The target is a DUF262 domain-containing protein from a Spirochaetota bacterium.

Target sequence: MSQNKQLNRIKWKYVQKVNIPTNVKNFLWDEDTVAPLEKLILRVLQYGNFDQIKYIYSTYPEETTDIINRYSDIRRGVKFWIVYWNKLHGHKYH

Starting nanobody, numbered sequentially along the chain: DVQLVESGGGVVQPGGSLRLSCVASGYTGGIKVTGWYRQAPGKEREKVAHIPDGNNTLYADSAKGRFTISRDESKNTVYLQMNSLRPEDTAAYYCRAIDTYRLETYWGQGTLVTVSS

This is the structural model for those sequences.
Amino acid sequence: MSQNKQLNRIKWKYVQKVNIPTNVKNFLWDEDTVAPLEKLILRVLQYGNFDQIKYIYSTYPEETTDIINRYSDIRRGVKFWIVYWNKLHGHKYH
Amino acid sequence: DVQLVESGGGVVQPGGSLRLSCVASGYTGGIKVTGWYRQAPGKEREKVAHIPDGNNTLYADSAKGRFTISRDESKNTVYLQMNSLRPEDTAAYYCRAIDTYRLETYWGQGTLVTVSS
């Protein structure tokens, strides 16, 4: 099962492993110190509080935005805040 | 006041190279420069390269294999080495930082890169 490279990769767009921030480590119970970036963002969007979600968006704004547009089961409040922050933060300075 | 100062932009031939630098100055408690973005005329600002912490680097598809982002912690400076430049790389390049305490974003004022024959 883990040897089927094509099957394992069709679920993750952002497959590069990144360090798991300490403040969200509990959401990555099945990883040690690193996780695929897409998995990290999904777990924070699924389980995180407002400050944790703001943190992951601020760190990975484009990836977080892409993820909310690809997954239909993101909590509506979370999706609303990411869309709102894109309008305020992503284009605030020229 | 926190300021991000980009440098290293200029005019270069296709196939040439440039090295951009971004340094954070002023009151910098908790400010971390995390990446480079660019904006060409009439287009939306796009991420080019990202280095949120010291062993993670992420690149836009248009930059992979040609651009390298790096950080010098002793100088609080982030670099973008741009090789094999193409006319479509012409843009204003901006560095981005976050305030790790307030989780707010800061942008530099930009450095212009022009790739033309």
């Amino acid at each position: 099962m883990s040897q089927n490279k094509q099957l394992n990769r069709i679920k993750w767009k952002y497959v590069q492993k990144v360090n798991i921030p300490t403040n969200v480590k509990n959401f990555l119970w099945d990883e040690d110190t690193v996780a695929p970036l897409e998995k990290l963002i999904l777990r924070v969007l699924q389980y995180g509080n407002f400050d944790q979600i703001k943190y992951i968006y601020s760190t990975y704004p484009e990836e977080t935005t892409d993820i909310i547009n690809r997954y239909s089961d993101i909590r509506r409040g979370v999706k609303f805040w990411i869309v709102y922050w894109n309008k305020l933060h992503g284009h605030k300075y020229h | 006041d926190v300021q991000l100062v980009e440098s290293g932009g200029g005019v270069v031939q296709p196939g040439g190279s440039l090295r951009l630098s971004c340094v954070a100055s002023g009151y910098t408690g908790g400010i971390k420069v995390t990446g480079w973005y660019r904006q060409a005329p009439g287009k939306e600002r796009e991420k080019v390269a990202h280095i949120p912490d010291g062993n993670n680097t992420l690149y836009a598809d248009s930059a992979k294999g040609r651009f390298t982002i790096s950080r010098d912690e002793s100088k609080n400076t982030v670099y973008l080495q741009m090789n094999s430049l193409r006319p479509e790389d012409t843009a204003a390049y901006y560095c981005r930082a976050i305030d790790t305490y307030r989780l707010e974003t800061y942008w530099g004022q930009g450095t212009l890169v022009t790739v033309s024959s």

All structures and binding effects described here are computed predictions, not experimental findings.

## Binder position 52

Would you keep the P52A variant or drop it?

Keep it; predicted binding improves greatly, making it the current lead. In CDR2, Pro52 rests against the target's Thr59 and Tyr60, whereas alanine only grazes Thr59. The binder's Val33 now meets Thr59, and its His50 loses a hydrogen bond to that residue's backbone. Removing the rigid ring may let the loop settle more comfortably.

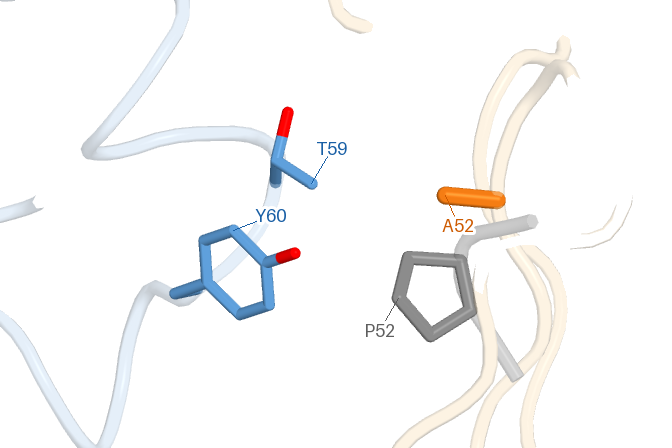
P52A beside the target's Thr59 and Tyr60, with the old side chain gray, the new one orange and target residues blue. Only one of the repeated predictions is pictured each time, with dashes for its possible hydrogen bonds; some don't hold up in repeat predictions, and the text doesn't count them.

## Binder positions 29, 101 and 105

What is the binding consequence of G29F+Y101S+T105F?

Binding is predicted to be enhanced, and all three replacements carry forward. Position 29 in CDR1 has no lasting target contact either way. In CDR3, Ser101 keeps the backbone hydrogen bond that tyrosine makes to the target's Lys54. The clearest change is at 105, where threonine only brushes the target but phenylalanine lies against its Pro61, His89 and His91. That ring is a plausible contributor, though its effect is not isolated.

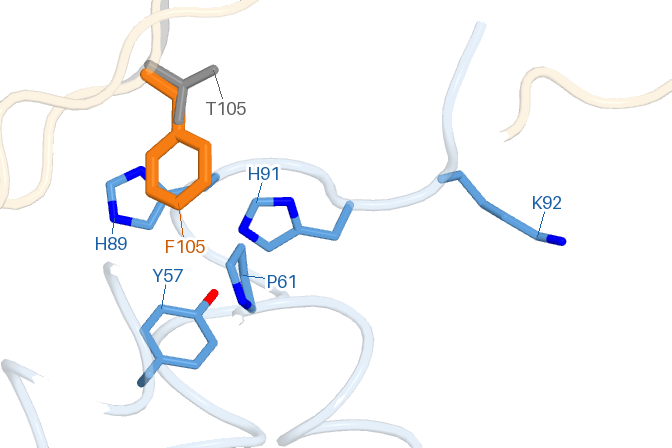
T105F with the target's Tyr57, Pro61, His89, His91 and Lys92.

## Binder positions 96, 100 and 105

Does R96Y+T100Y+F105N do anything to binding at all?

Yes, it is predicted to weaken it sharply, so the current lead stays. In CDR3, replacing Arg96 removes a salt bridge to the target's Glu62 and a hydrogen bond to its Tyr93. Asn105 gives up the phenylalanine's contacts and reaches the target's Lys92 instead. Tyr100 adds hydrogen bonds to the target backbone at Asp51 and Tyr55, but any benefit appears to be outweighed.

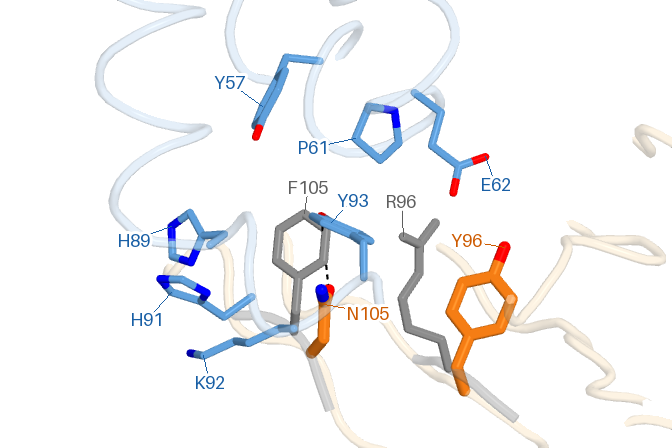
F105N and R96Y near the target's Pro61, Glu62, His89, His91, Lys92 and Tyr93.

## Binder position 103

Does L103G hurt binding?

Yes, predicted binding falls steeply, and leucine stays. Leu103 in CDR3 nestles among the target's Lys54, Tyr57, Ser58, Trp85 and His89, all in helices. Glycine retains only the backbone hydrogen bond to His89. Leaving this partly aromatic pocket empty probably explains the loss, and new CDR2 contacts do not make up for it.

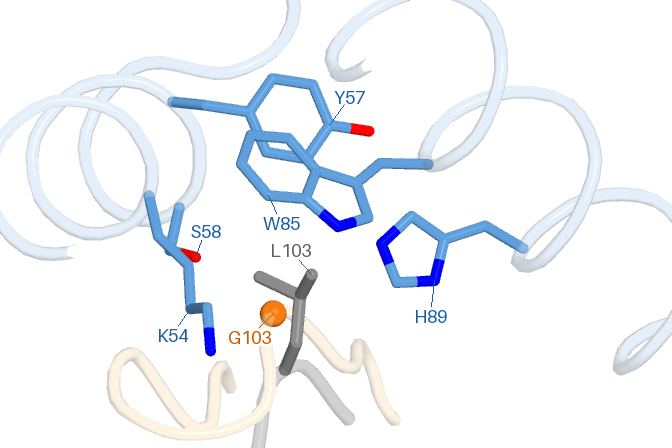
L103G among the target's Lys54, Tyr57, Ser58, Trp85 and His89.

## Binder positions 28, 100 and 105

Would you keep or drop T28I+T100N+F105T?

Drop it; binding is expected to suffer. Position 28 in CDR1 makes no stable contact as either residue. Asn100 adds hydrogen bonds to the target's Ser58 and Thr59, while Thr105 loses the ring's contacts with its Pro61, His89 and His91. Nonpolar packing may matter more here than extra hydrogen bonds, although the replacements cannot be judged separately.

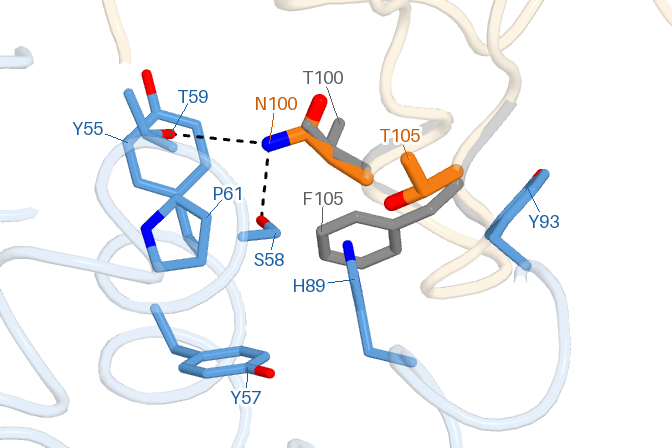
T100N and F105T near the target's Ser58, Thr59, Pro61 and His89.

## Binder position 103

How would you summarise the effect of L103R on binding?

Predicted binding is greatly reduced, and the current lead stands. Arginine lies along the target's Tyr55 and Ser58, abandoning leucine's contacts with Lys54, Tyr57, Trp85 and His89, including the backbone hydrogen bond. A long, charged side chain seems ill suited to the pocket, leaving it unfilled much as glycine does.

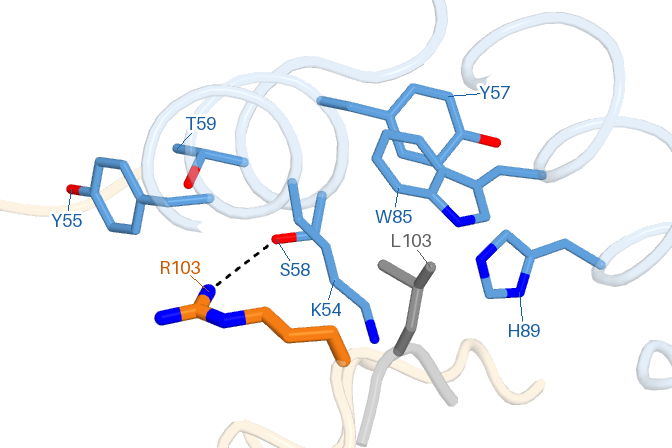
L103R with the target's Lys54, Tyr55, Tyr57, Ser58, Trp85 and His89.

## Binder position 54

Does G54L do anything to binding?

Yes, it strengthens predicted binding and joins the current lead. Gly54 in CDR2 hardly reaches Asn19, on a target strand. Leucine leans against that residue and hydrogen bonds to it through its own backbone. The binder's Asp53 and Asn56 also gain hydrogen bonds, to the target's Tyr55 and Asn19 respectively, suggesting a better seated loop.

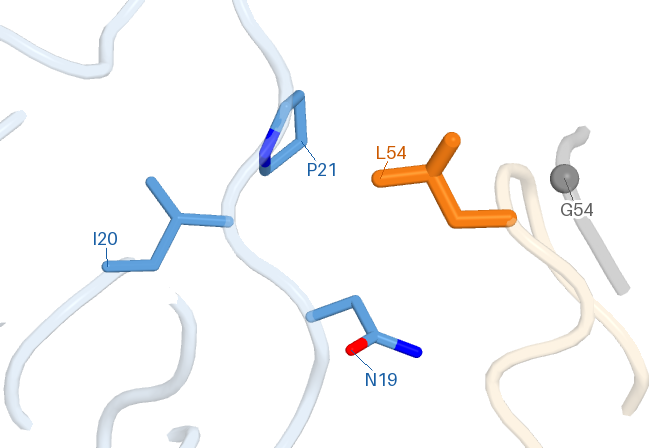
L54 replacing glycine (G54L) beside the target's Asn19, Ile20 and Pro21.

## Binder position 56

Does N56K hurt binding?

Yes, the predicted loss is large, so asparagine stays. Asn56 in CDR2 hydrogen bonds to the target's Tyr60 and to both the backbone and side chain of its Asn19. Lysine still touches the target's Val18 and Asn19 but makes none of these bonds, and the binder's Leu54 loses its backbone bond too. The site seems to need a short amide that can both donate and accept hydrogen bonds.

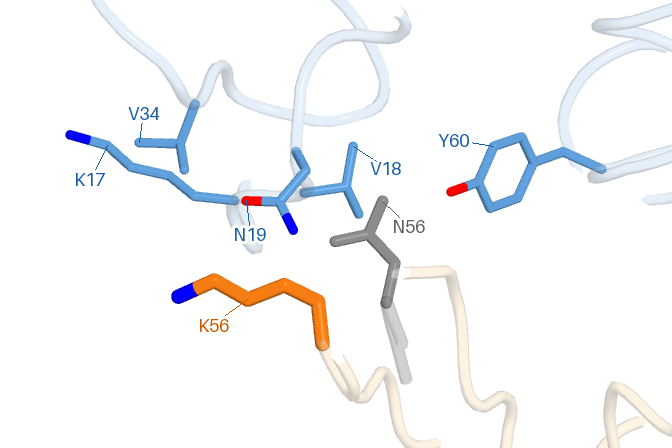
N56K near the target's Val18, Asn19 and Tyr60.

## Binder positions 52, 53 and 105

Would you keep the A52Y+D53E+F105T variant or drop it?

Drop it; modelled binding suffers badly. Tyr52 reaches the target's Gln16, Val18, Leu37, Tyr60 and Glu63, but the whole binder shifts. Glu53 lacks aspartate's hydrogen bond to the target's Tyr55, and Thr105 scarcely meets its His89. The binder's His50 and Leu58 also leave the target's Tyr60. The bulky tyrosine may force the move, though no replacement can be singled out.

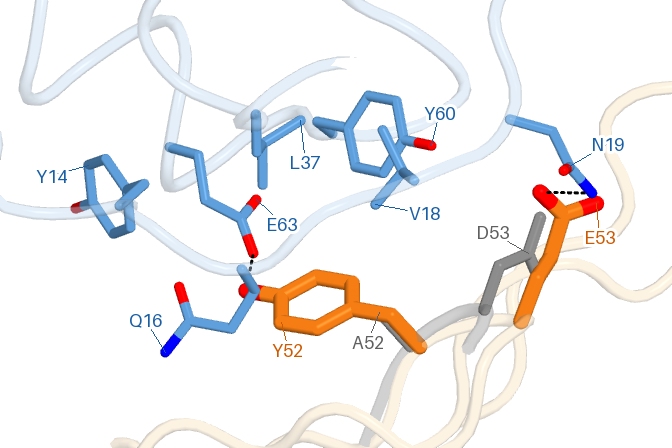
A52Y and D53E near the target's Gln16, Val18, Asn19, Leu37, Tyr60 and Glu63, with the old binder laid onto the new pose.

## Binder position 58

What is the binding consequence of L58K?

Binding is predicted to be much reduced, and the current lead is unchanged. Leu58 in CDR2 sits against the target's Leu37, Tyr60 and Glu63. Lysine forms a salt bridge with Glu63 but lets go of Tyr60, while the binder's framework residues Tyr37 and Lys47 lose packing against the target's Glu62. The new charge pair apparently cannot replace leucine's nonpolar fit.

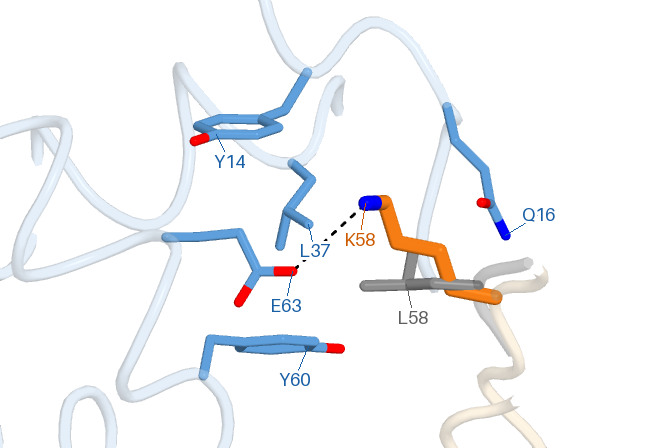
L58K with the target's Leu37, Tyr60 and Glu63.

## Binder positions 50, 96 and 103

Does H50V+R96W+L103F do anything to binding?

Yes, it weakens predicted binding severely and is not kept. Val50 in CDR2 loses histidine's contacts with the target's Thr59 and Tyr60. Trp96 trades the salt bridge to the target's Glu62 for contact with its Pro61. Phe103 occupies the leucine pocket, but the backbone hydrogen bonds from binder positions 101 and 103 disappear. Any of these losses could contribute.

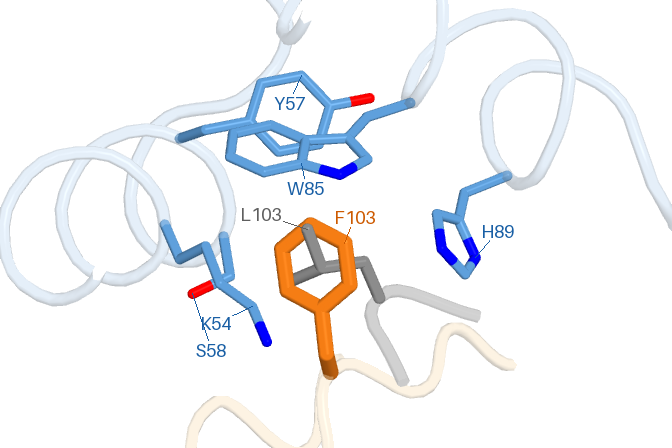
L103F among the target's Lys54, Tyr57, Ser58, Trp85 and His89.

## Binder position 53

Does D53E hurt binding?

No, it is predicted to help, and it enters the current lead. Both acids at this CDR2 position hydrogen bond to the target's Tyr55, so the contacts do not explain the gain. The longer glutamate may simply reach with less strain. Its success alone suggests that the trouble with A52Y+D53E+F105T lies in the other replacements or in the combination.

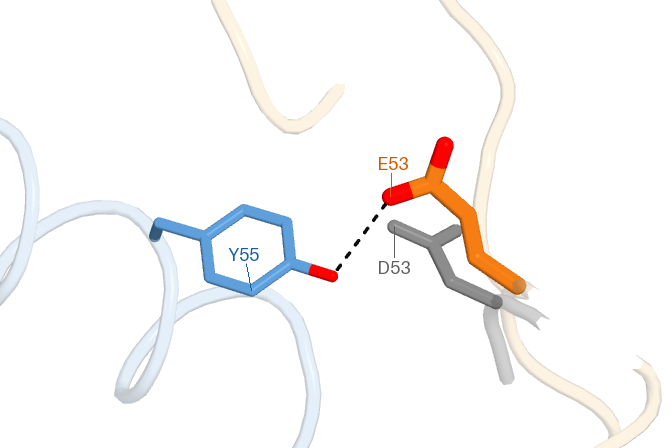
D53E beside the target's Tyr55.

## Binder positions 29, 52 and 105

Would you keep or drop F29S+A52P+F105T?

Drop it; predicted binding falls a long way. Position 29 remains without a stable contact. Pro52 returns to the target's Thr59 and Tyr60, while the binder's Val33 leaves Thr59 and its Leu54 stops packing against the target's Asn19. Thr105 gives up the ring's fit against the target's Tyr57, Pro61 and His89. The result agrees with the earlier preference for alanine at 52, though the blame may be shared.

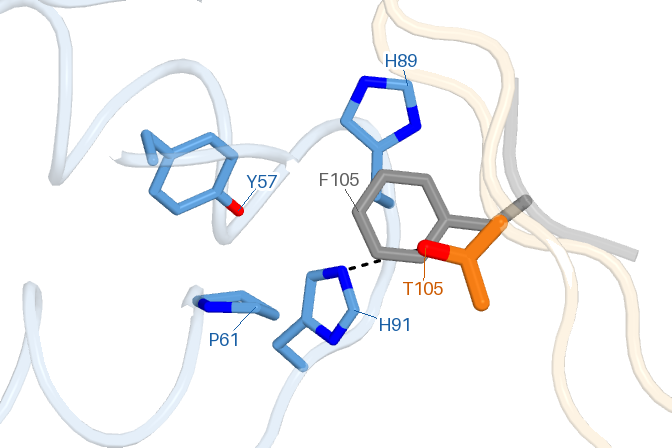
F105T with the target's Tyr57, Pro61, His89 and His91.

## Binder position 98

How would you summarise the effect of I98R?

Predicted binding is reduced, so isoleucine stays. Ile98 in CDR3 covers the target's Ser58 and Pro61. Arginine keeps Ser58 and hydrogen bonds to its backbone, but loses Pro61. A branched hydrocarbon probably suits the proline's nonpolar ring better than a flexible, charged chain does.

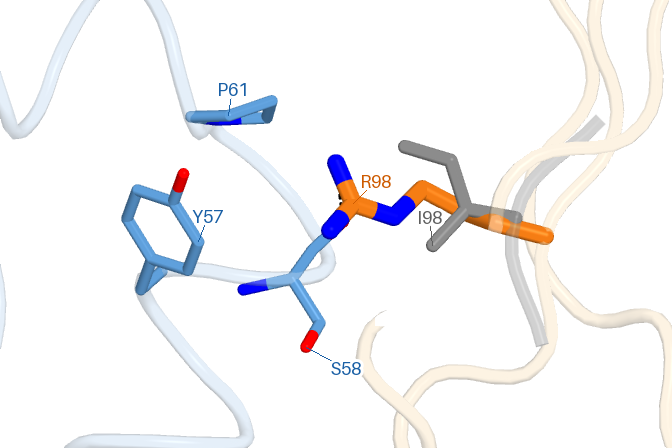
I98R near the target's Tyr57, Ser58 and Pro61.

## Binder position 58

Does L58Y do anything to binding at all?

Yes, it is expected to weaken it, and the current lead holds. Tyrosine keeps leucine's contacts with the target's Gln16 and Leu37 and adds Tyr14, but loses Tyr60 and Glu63. Lysine here also loses the target's Tyr60, suggesting that leucine's compact fit against that ring matters.

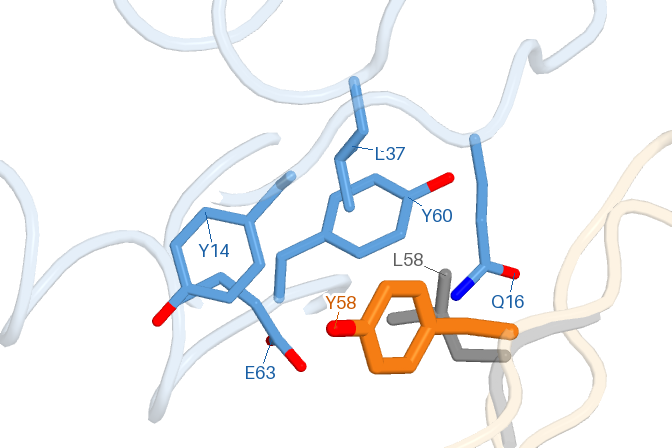
L58Y with the target's Tyr14, Gln16, Leu37, Tyr60 and Glu63.

## Binder positions 57, 101 and 103

Does T57Q+S101L+L103I hurt binding?

No, predicted binding is essentially unchanged, and the current lead is retained. Gln57 in CDR2 preserves the backbone hydrogen bond to the target's Gln16. Leu101 loses its backbone bond to the target's Lys54, while Ile103 reproduces leucine's pocket contacts. A similarly sized aliphatic residue seems acceptable at 103, although opposing effects could cancel.

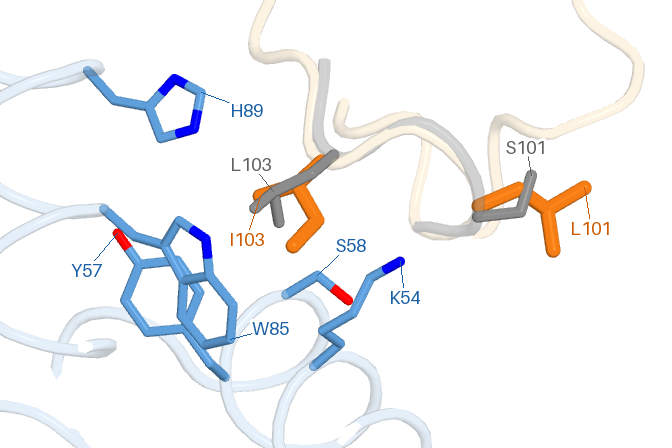
L103I and S101L near the target's Lys54, Tyr57, Ser58, Trp85 and His89.

## What does this target want from a binder?

The best design carries G29F+P52A+D53E+G54L+Y101S+T105F. It is predicted to bind far better than the starting nanobody, with a confidently modelled interface.

Final sequence: DVQLVESGGGVVQPGGSLRLSCVASGYTFGIKVTGWYRQAPGKEREKVAHIAELNNTLYADSAKGRFTISRDESKNTVYLQMNSLRPEDTAAYYCRAIDTSRLEFYWGQGTLVTVSS

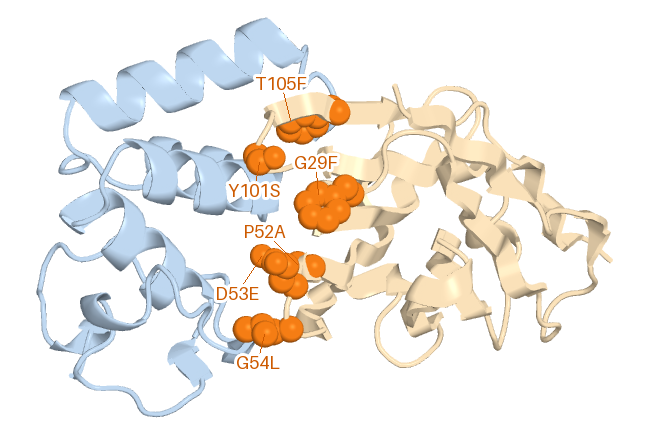
The final complex, with the target pale blue, the binder pale orange and side chains that differ from the start as orange spheres.

In CDR3, the predictions favor leucine, or possibly isoleucine, at 103 to fill the pocket lined by the target's Tyr57, Trp85 and His89, and isoleucine at 98 over its Pro61. They also support Phe105 against that same proline and Arg96 paired with the target's Glu62, though both are tested only in combinations.

In CDR2, they favor a small alanine at 52, glutamate at 53 facing the target's Tyr55, Leu54 and Asn56 engaging its Asn19, and Leu58 against its Leu37 and Tyr60. The framework's Tyr37 and Lys47 meet the target's acidic Glu62 and Glu63 patch throughout the best design's interface, but are never varied.

The predictions disfavor emptying the pocket at binder position 103, putting long positive side chains at 56, 58, 98 or 103, and placing proline at 52 or tyrosine at 58. A new hydrogen bond or salt bridge tends not to pay when it costs a snug nonpolar contact.